The target is TsaB from Micrococcales, the dimerization subunit of the tRNA threonylcarbamoyltransferase complex: MSQIFLALDTSATASAAILRDEQIVAHRATDSQRNHSEVLAGFITRVLTDAGLDPTAPQGLDGLFVGVGPGPFTGLRAGIVTAQTLAHTWDIPAHGVLSLDGLAHRVAPEALRSGVDEFIVATDARRKEVYWAHYDNIGGQPQRLHGPFVTAPSEVTELPVYGAGAGLYPQHLYGMTNFTDAVPDAADIAAYGALVLRRGQALLPVEPQYLRGHDAQIPKQLRK

The starting design is a 64-residue minibinder: MISLEELKENLKEFVEDLPDDSEFAKGLKKDFEKNSNSSGEKQAEIFIKYLIIYNLEKFKKIIQ

A model of the two together, with the target as the first chain:
Amino acid sequence: MSQIFLALDTSATASAAILRDEQIVAHRATDSQRNHSEVLAGFITRVLTDAGLDPTAPQGLDGLFVGVGPGPFTGLRAGIVTAQTLAHTWDIPAHGVLSLDGLAHRVAPEALRSGVDEFIVATDARRKEVYWAHYDNIGGQPQRLHGPFVTAPSEVTELPVYGAGAGLYPQHLYGMTNFTDAVPDAADIAAYGALVLRRGQALLPVEPQYLRGHDAQIPKQLRK
Amino acid sequence: MISLEELKENLKEFVEDLPDDSEFAKGLKKDFEKNSNSSGEKQAEIFIKYLIIYNLEKFKKIIQ
């Protein structure tokens, strides 16, 4: 019997996706970091319709995944409140997925092909900072070793970097070609979230990951 | 799953902080204000109206 998930991410830009079994069958995204709530509402309606589901009462939806950041508070909250509302109203399970882990899952196959055994995923945290985390890449199956963090780019561990944080700070970060503008996306959230569930592992609560202030510490062995 | 009471609080805070710069935001804020004493279930229903129904009706206008 097919499993069907709706996935949302607003940690950077807004996106929505429908995952049927292991395939993304509908997807909408914007490059804009503005108007997350309105844009997301439109995307949800469209991806449900494109997947053959009734947007007013989607039958057979097995659950929700939502990116829980890190990300700017205003945008991140739009996705999270939406997921909380849909889960309650449709009486379906909802799961939080760290948005950086979704992006790590997307980039891991190419990192493996490039011989990269450990890497950084980094995104824009504004204020001349990046959100980032450190992954190993055993067999193209990334695991987060450290993070997530928010720091200046100069404090990021000296490893290959995937994501838009690298594109913003090329003088500090060794950005991997073709990924210097990559941001977390609902398709990543869906693919990784479903994989974690199939492994019988726990995902996160549907609540934002706040990193500013007290979360800026990084272990000494990870500094430049 | 969060409680309905917790969802009501989250929705109230989110809608109050939403910029008032589109027909979507203006409509949502107005309907939440008119229903400020309503149950969390009613407020979730209002939010769903804007997530789903509003966009379906907007597309009908564009297609015409």

The site is mostly helical. Target Ala41, Ala78, Val81, Thr82, Thr85 and Leu86 form a largely nonpolar surface, bordered by Glu38, Arg46, Arg77, Gln84 and His88. The binder meets it mainly with helices 1 and 3. All structures and binding effects here come from calculation, not experiment. Each trial changes the parent, meaning the best design so far.

Trial 1. Binder Leu11, in helix 1, rests against target Val81. What does Leu11→Lys do?

Result: Predicted binding is greatly reduced, and the parent stays. The variant cannot be placed reliably on the target, probably because lysine brings a charge into a nonpolar contact, where shedding water is costly.

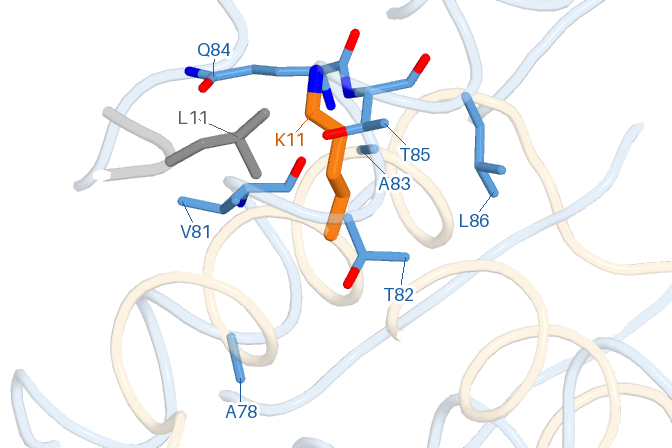
Leu11→Lys overlaid on the parent's pose near target Val81 and Thr85, with the old side chain gray, the new one orange and target residues blue. Only one of the repeated predictions is pictured each time, with dashes for its possible hydrogen bonds; the text follows the consensus of the predictions, so the two can differ.

Trial 2. Binder Asp17 in helix 1 forms a salt bridge with target Arg77, while Phe47 in helix 3 lies against target Val81, Thr82 and Thr85. How do Asp17→Glu and Phe47→Trp fare together?

Result: Predicted binding is essentially unchanged, and neither change is kept. Glu17 preserves the salt bridge and reaches target Phe73, and binder Glu13 also pairs with Arg77. Trp47 hydrogen-bonds to Thr82 and stays against Thr85 but leaves Val81. The gains and losses may cancel.

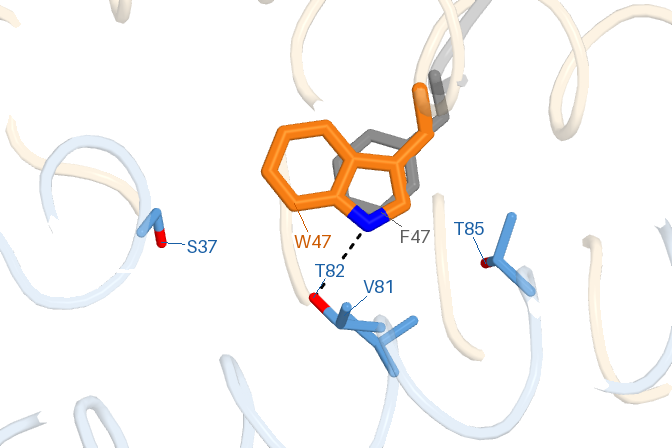
Phe47→Trp beside target Val81, Thr82 and Thr85.

Trial 3. In helix 1, binder Phe14 contacts target Ser37, Arg77, Ala78 and Val81. What follows from Phe14→Glu?

Result: The variant scores far below the parent and is dropped, with no dependable model of the complex. Although glutamate could in principle pair with Arg77, the nonpolar Ala78 and Val81 probably make poor neighbors for a carboxylate.

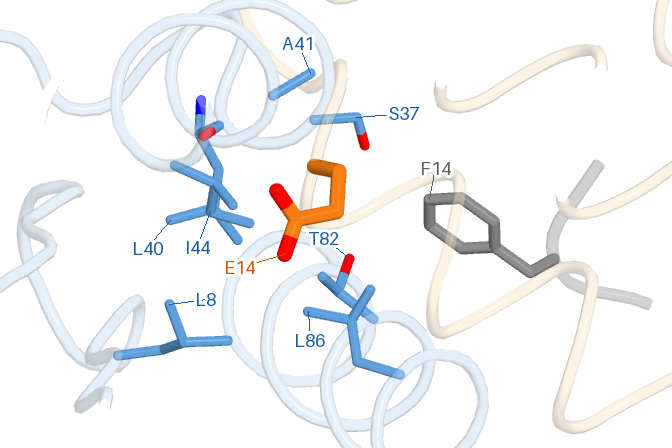
Phe14→Glu overlaid on the parent's pose, with target Ser37, Ala41 and Thr82.

Trial 4. Binder Leu18, in a loop, grazes target Ser37, and Phe24 in helix 2 sits against target Ser37, Glu38 and Ala41. What about Leu18→Gly with Phe24→Arg?

Result: The pair is strongly disfavored by the calculation and is not kept. No convincing bound arrangement emerges. Glycine may loosen the loop, and arginine may replace the aromatic packing poorly, but their effects cannot be separated.

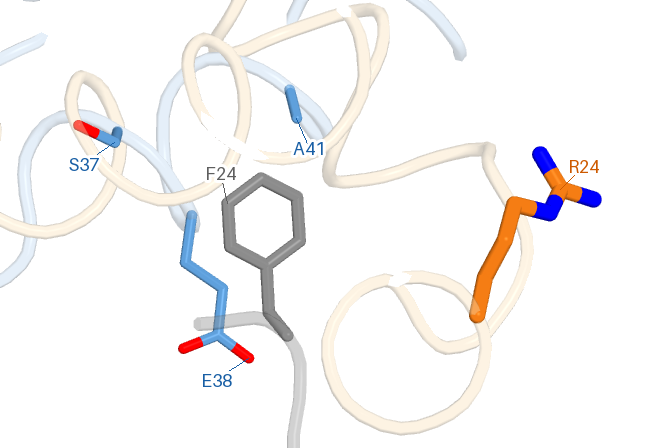
Phe24→Arg overlaid on the parent's pose near target Ser37, Glu38 and Ala41.

Trial 5. The ring of binder Phe14 spans target Ser37, Arg77, Ala78 and Val81. How does Phe14→Leu compare?

Result: Predicted binding is improved, and this variant becomes the parent. Leu14 retains Arg77, Ala78 and Val81 while giving up Ser37. Binder Asn10 now touches Val81, and binder Phe47 no longer does. Taken with the glutamate trial, this suggests that the position needs a nonpolar side chain and that a smaller one fits more comfortably.

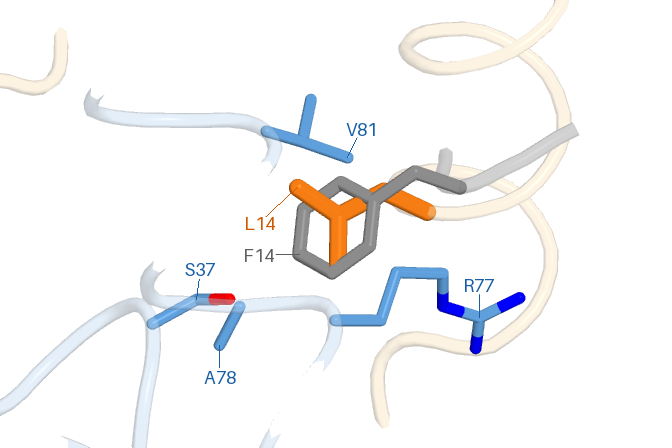
Phe14→Leu among target Ser37, Arg77, Ala78 and Val81.

Trial 6. Binder Ala44, in helix 3, makes only faint contact with target Thr85 and Thr89. What is the effect of Ala44→Glu?

Result: The change is predicted to impair binding severely, so alanine stays. The binder's placement becomes uncertain. Alanine may occupy a gap too tight for a longer, charged side chain.

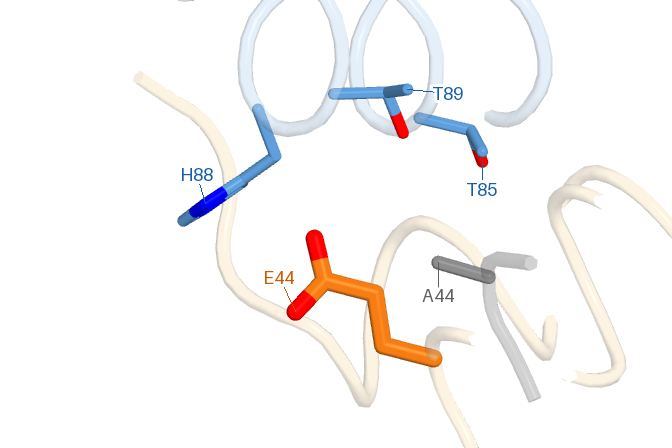
Ala44→Glu overlaid on the parent's pose near target Thr85, His88 and Thr89.

Trial 7. Along binder helix 1, Leu11 contacts target Val81 and Glu13 brushes target Arg77. What happens with Leu11→Met and Glu13→Arg?

Result: Predicted binding is much weaker, and both are discarded. Met11 only skims target Val81 and Thr85, and Arg13 remains at the edge of Arg77. Binder Met1 loses target Ala87 and His88, and binder Asp17 loses its packing against Arg77. Looser packing, repulsion between the arginines, or both could be responsible.

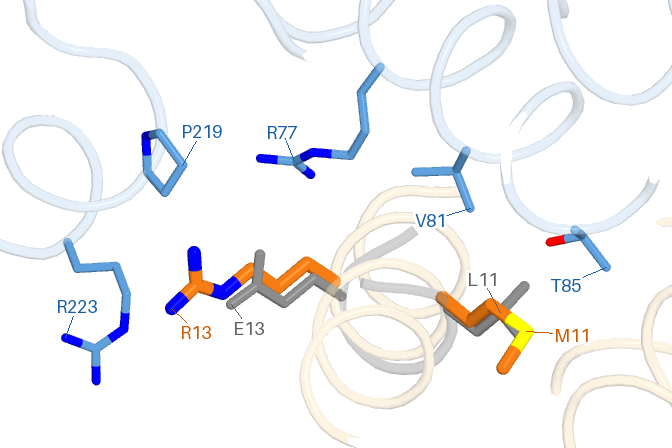
Leu11→Met and Glu13→Arg with target Arg77, Val81 and Thr85.

Trial 8. Binder Asn10, in helix 1, touches target Val81 and hydrogen-bonds to target Gln84. How does Asn10→Val fare?

Result: It scores far below the parent, which is retained, and gives no trustworthy bound structure. Valine might suit Val81, but its side chain cannot hydrogen-bond to Gln84, which may be the important loss.

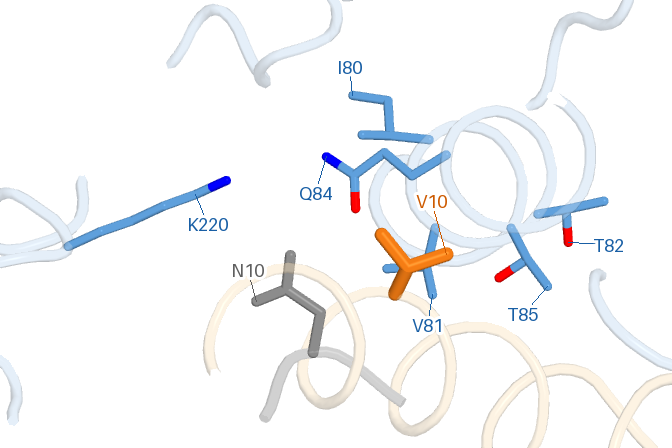
Asn10→Val overlaid on the parent's pose near target Val81 and Gln84.

Trial 9. In binder helix 1, Leu7 lies against target Gln84, Thr85 and His88, while Glu13 just reaches target Arg77. What do Leu7→Asn and Glu13→Ser do?

Result: Predicted binding is sharply reduced, and neither carries forward. Asn7 hydrogen-bonds to Thr85, Ser13 hydrogen-bonds to Arg77, and binder Ile48 gains target Leu86. However, the leucine's packing disappears, and binder Asn10 loses target Val81 and Gln84. The new hydrogen bonds apparently do not repay those losses.

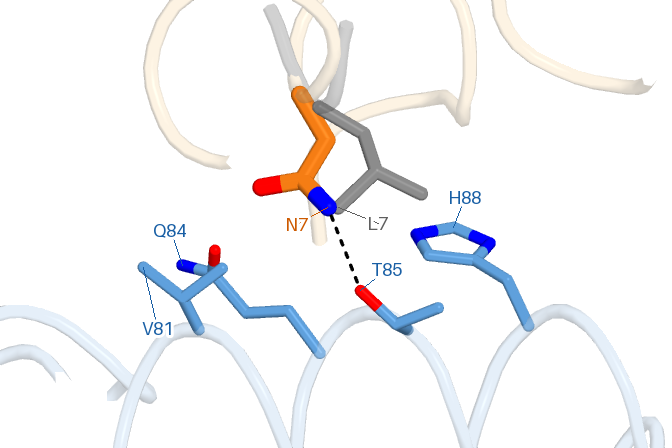
Leu7→Asn beside target Gln84, Thr85 and His88.

Trial 10. Binder Asn10 and Leu11 both touch target Val81, and Asn10 also hydrogen-bonds to target Gln84. What comes of Asn10→His with Leu11→Met?

Result: The calculation strongly disfavors the pair and finds no reliable placement, so the parent stands. Histidine may not reproduce asparagine's hydrogen-bond geometry. Met11 also appears in trial 7, but without a test on its own, its share is unclear.

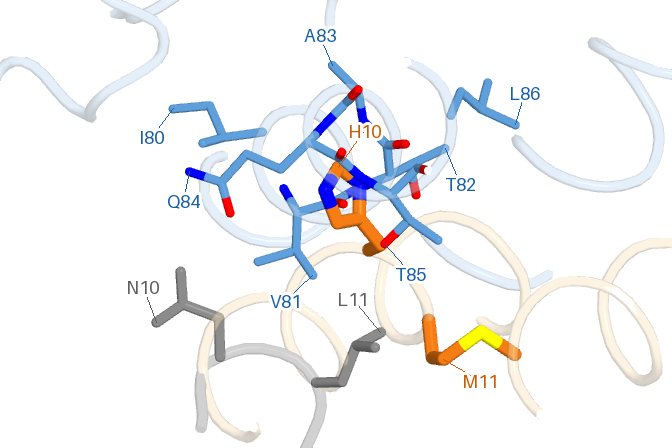
Asn10→His and Leu11→Met overlaid on the parent's pose near target Val81, Gln84 and Thr85.

Trial 11. In the current parent, binder Asn55 in helix 3 rests on target Thr45. What does Asn55→Val do?

Result: Predicted binding is far weaker, and the change is dropped. With no dependable complex to inspect, contacts cannot explain this. Valine branches close to the backbone and may fit this part of the helix awkwardly.

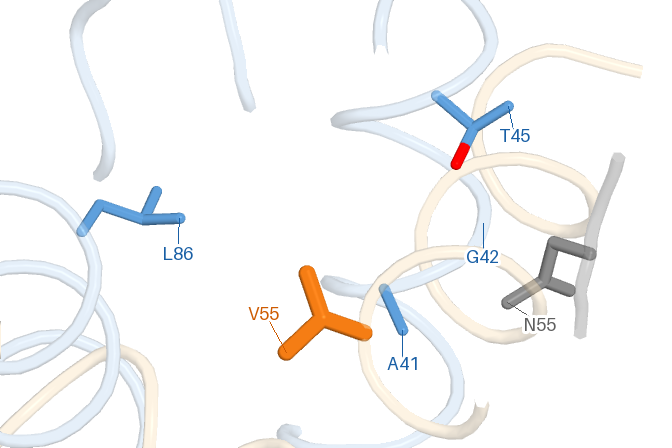
Asn55→Val overlaid on the parent's pose near target Ala41, Gly42 and Thr45.

Trial 12. Binder loop residue Leu18 lightly touches target Ser37. How does Leu18→Phe turn out?

Result: It is predicted to impair binding greatly, and leucine stays. Phe18 makes fuller contact with Ser37, but binder Asp17 no longer packs against target Arg77. The bulky ring may disturb the loop and the adjoining end of helix 1.

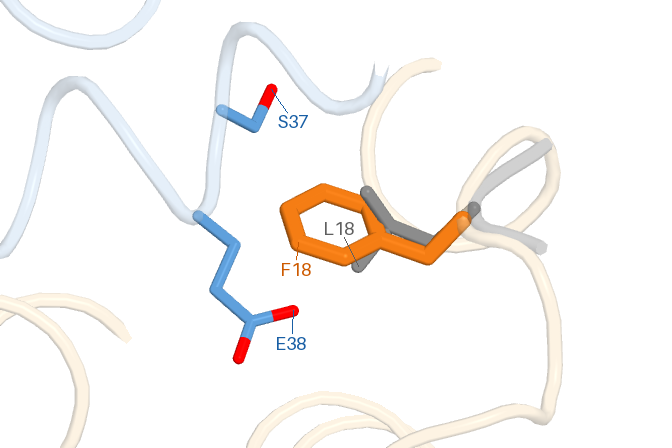
Leu18→Phe beside target Ser37 and Glu38.

Trial 13. Binder Leu11 sits against target Val81. What if the change is Leu11→Asn?

Result: The variant scores far below the parent and is set aside, its bound position unresolved. Neutral asparagine fares poorly just as lysine does, suggesting that the loss of nonpolar packing matters even without an added charge.

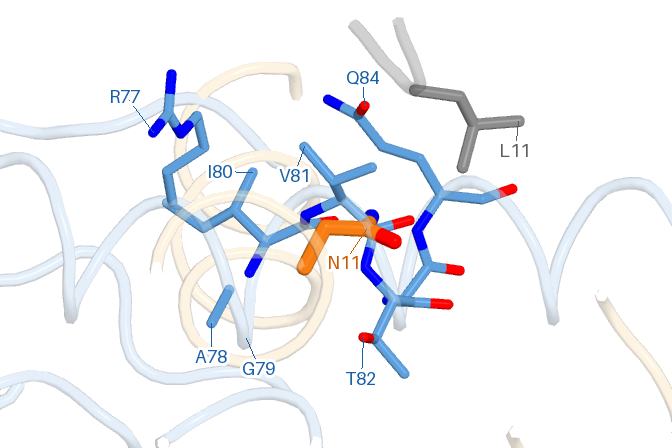
Leu11→Asn overlaid on the parent's pose near target Ala78, Val81 and Gln84.

Trial 14. Binder Ile48, in helix 3, contacts target Thr85 and Thr89. What follows from Ile48→Tyr?

Result: Predicted binding is stronger, and Tyr48 joins Leu14 in the parent. The tyrosine lies against target Leu86, Thr89 and Trp90, and hydrogen-bonds to Trp90 and the backbone of target Thr56. Elsewhere, binder Glu13 gains a salt bridge with target Arg77, and binder Glu41 a hydrogen bond with target His88. Binder Met1 loses its contacts, and binder Leu7 leaves Thr85. Tyrosine probably suits this spot because its ring covers nonpolar surface while its hydroxyl reaches polar partners.

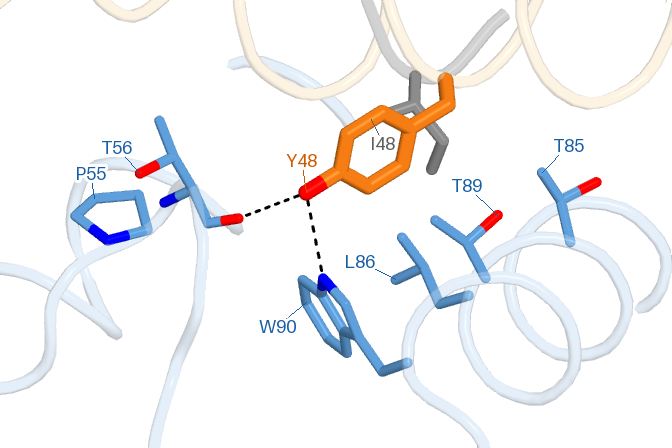
Ile48→Tyr among target Thr56, Leu86, Thr89 and Trp90.

Trial 15. In binder helix 3, Asn55 now touches target Ala41 and Gly42, and Phe59 lies against target Arg46 and Thr49. What about Asn55→Pro with Phe59→Arg?

Result: The pair is favored by the calculation, and both enter the parent. Pro55 rests on Ala41. Arg59 hydrogen-bonds to target Thr45 and lies against Arg46 despite their like charges, while binder Leu56 gains contact with Thr45. Proline often bends a helix and might reposition this end in a way valine cannot, but neither change can be credited alone.

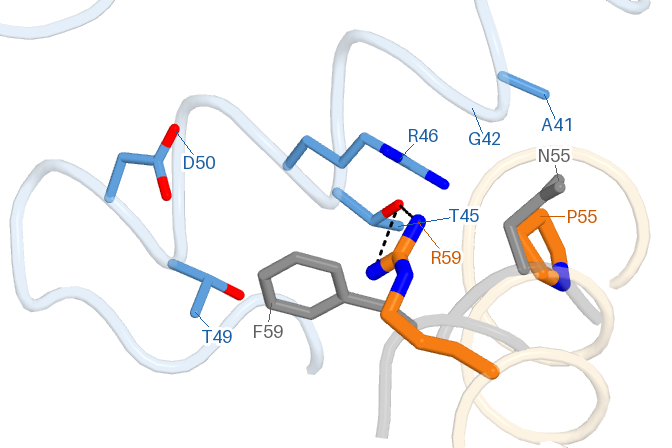
Asn55→Pro and Phe59→Arg with target Ala41, Gly42, Thr45 and Arg46.

Trial 16. Binder Leu18 still only grazes target Ser37 from its loop. How does Leu18→Ile compare?

Result: Predicted binding is about the same, so the parent is kept. Ile18 touches Ser37 just as lightly. The loop seems to accept a side chain of leucine's size more readily than a phenylalanine ring.

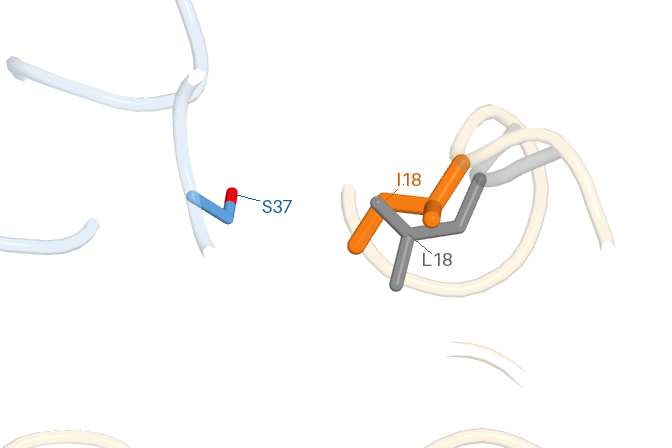
Leu18→Ile beside target Ser37.

Trial 17. Binder Leu51, in helix 3, nestles among target Ala41, Thr82, Thr85 and Leu86. What is the effect of Leu51→Ile?

Result: The variant scores roughly level with the parent and is not adopted. Ile51 keeps only Ala41, while binder Phe47 picks up Thr82. That may partly compensate, though the contacts do not fully explain the tolerance.

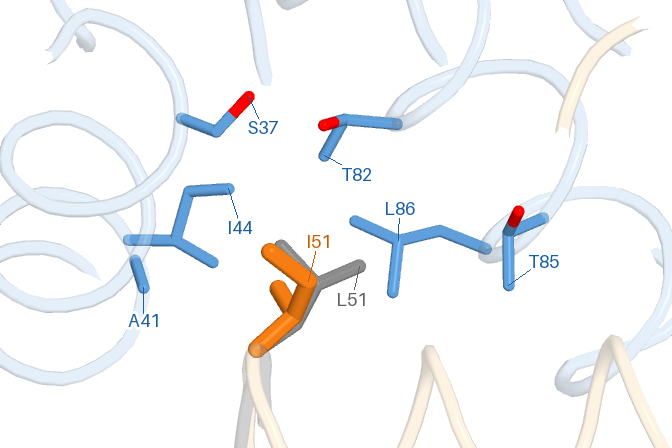
Leu51→Ile among target Ala41, Thr82, Thr85 and Leu86.

Trial 18. Binder Ile53, in helix 3, has marginal contact with target Thr56. What does Ile53→Tyr do?

Result: Predicted binding is effectively unchanged, and isoleucine stays. Tyr53 settles against Thr56, but binder Ile52 loses target Leu86, possibly an even trade.

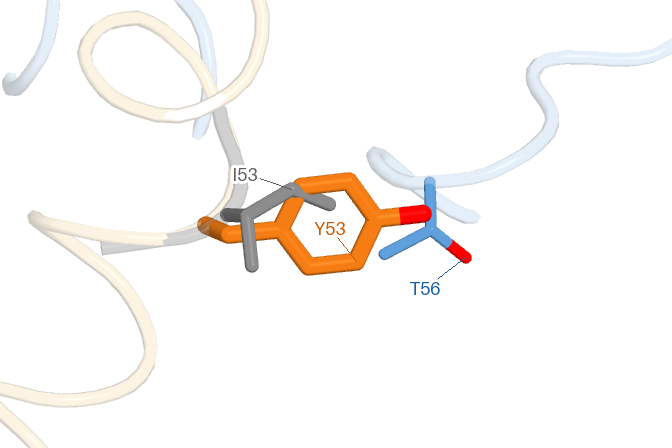
Ile53→Tyr beside target Thr56.

The best design comes from trial 15 and carries Phe14→Leu, Ile48→Tyr, Asn55→Pro and Phe59→Arg. Its predicted binding is far stronger than the starting design's, and its interface is modelled with confidence. Its sequence is: MISLEELKENLKELVEDLPDDSEFAKGLKKDFEKNSNSSGEKQAEIFYKYLIIYPLEKRKKIIQ

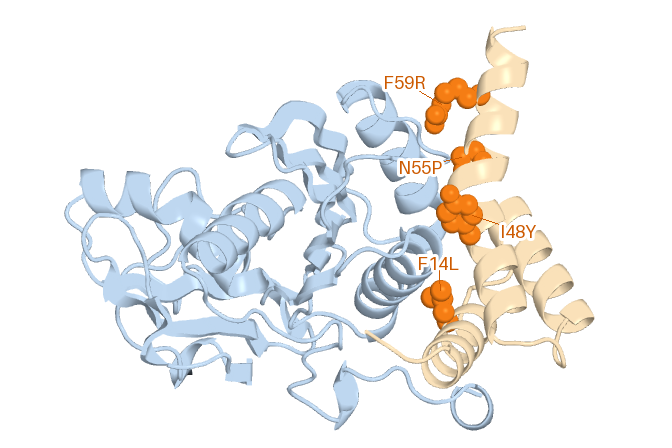
The whole final complex, with the target pale blue, the binder pale orange and the side chains that differ from the start as orange spheres.

What does this target want from a binder? The predictions favor nonpolar packing around target Val81, supplied by leucines at binder positions 11 and 14. They also favor keeping binder Asn10 for its hydrogen bond to target Gln84, and every parent has an acidic residue at 17 facing target Arg77. Binder Leu7 and Phe24 look worth preserving, though each is changed only in a pair.

On helix 3, the predictions favor tyrosine at binder position 48, reaching target Thr56 and Trp90. Binder Phe47 and Leu51 cover the surface around target Thr85 and appear to tolerate similar side chains. Binder Pro55 and Arg59 are favored together, near target Ala41 and Thr45.

In the binder, the calculation argues against charged or polar side chains at 11, glutamate at 14 or 44, valine at 10 or 55, and a bulky ring at 18. Even positions that scarcely meet the target, such as 18 and 44, appear to need side chains close to their present size and character.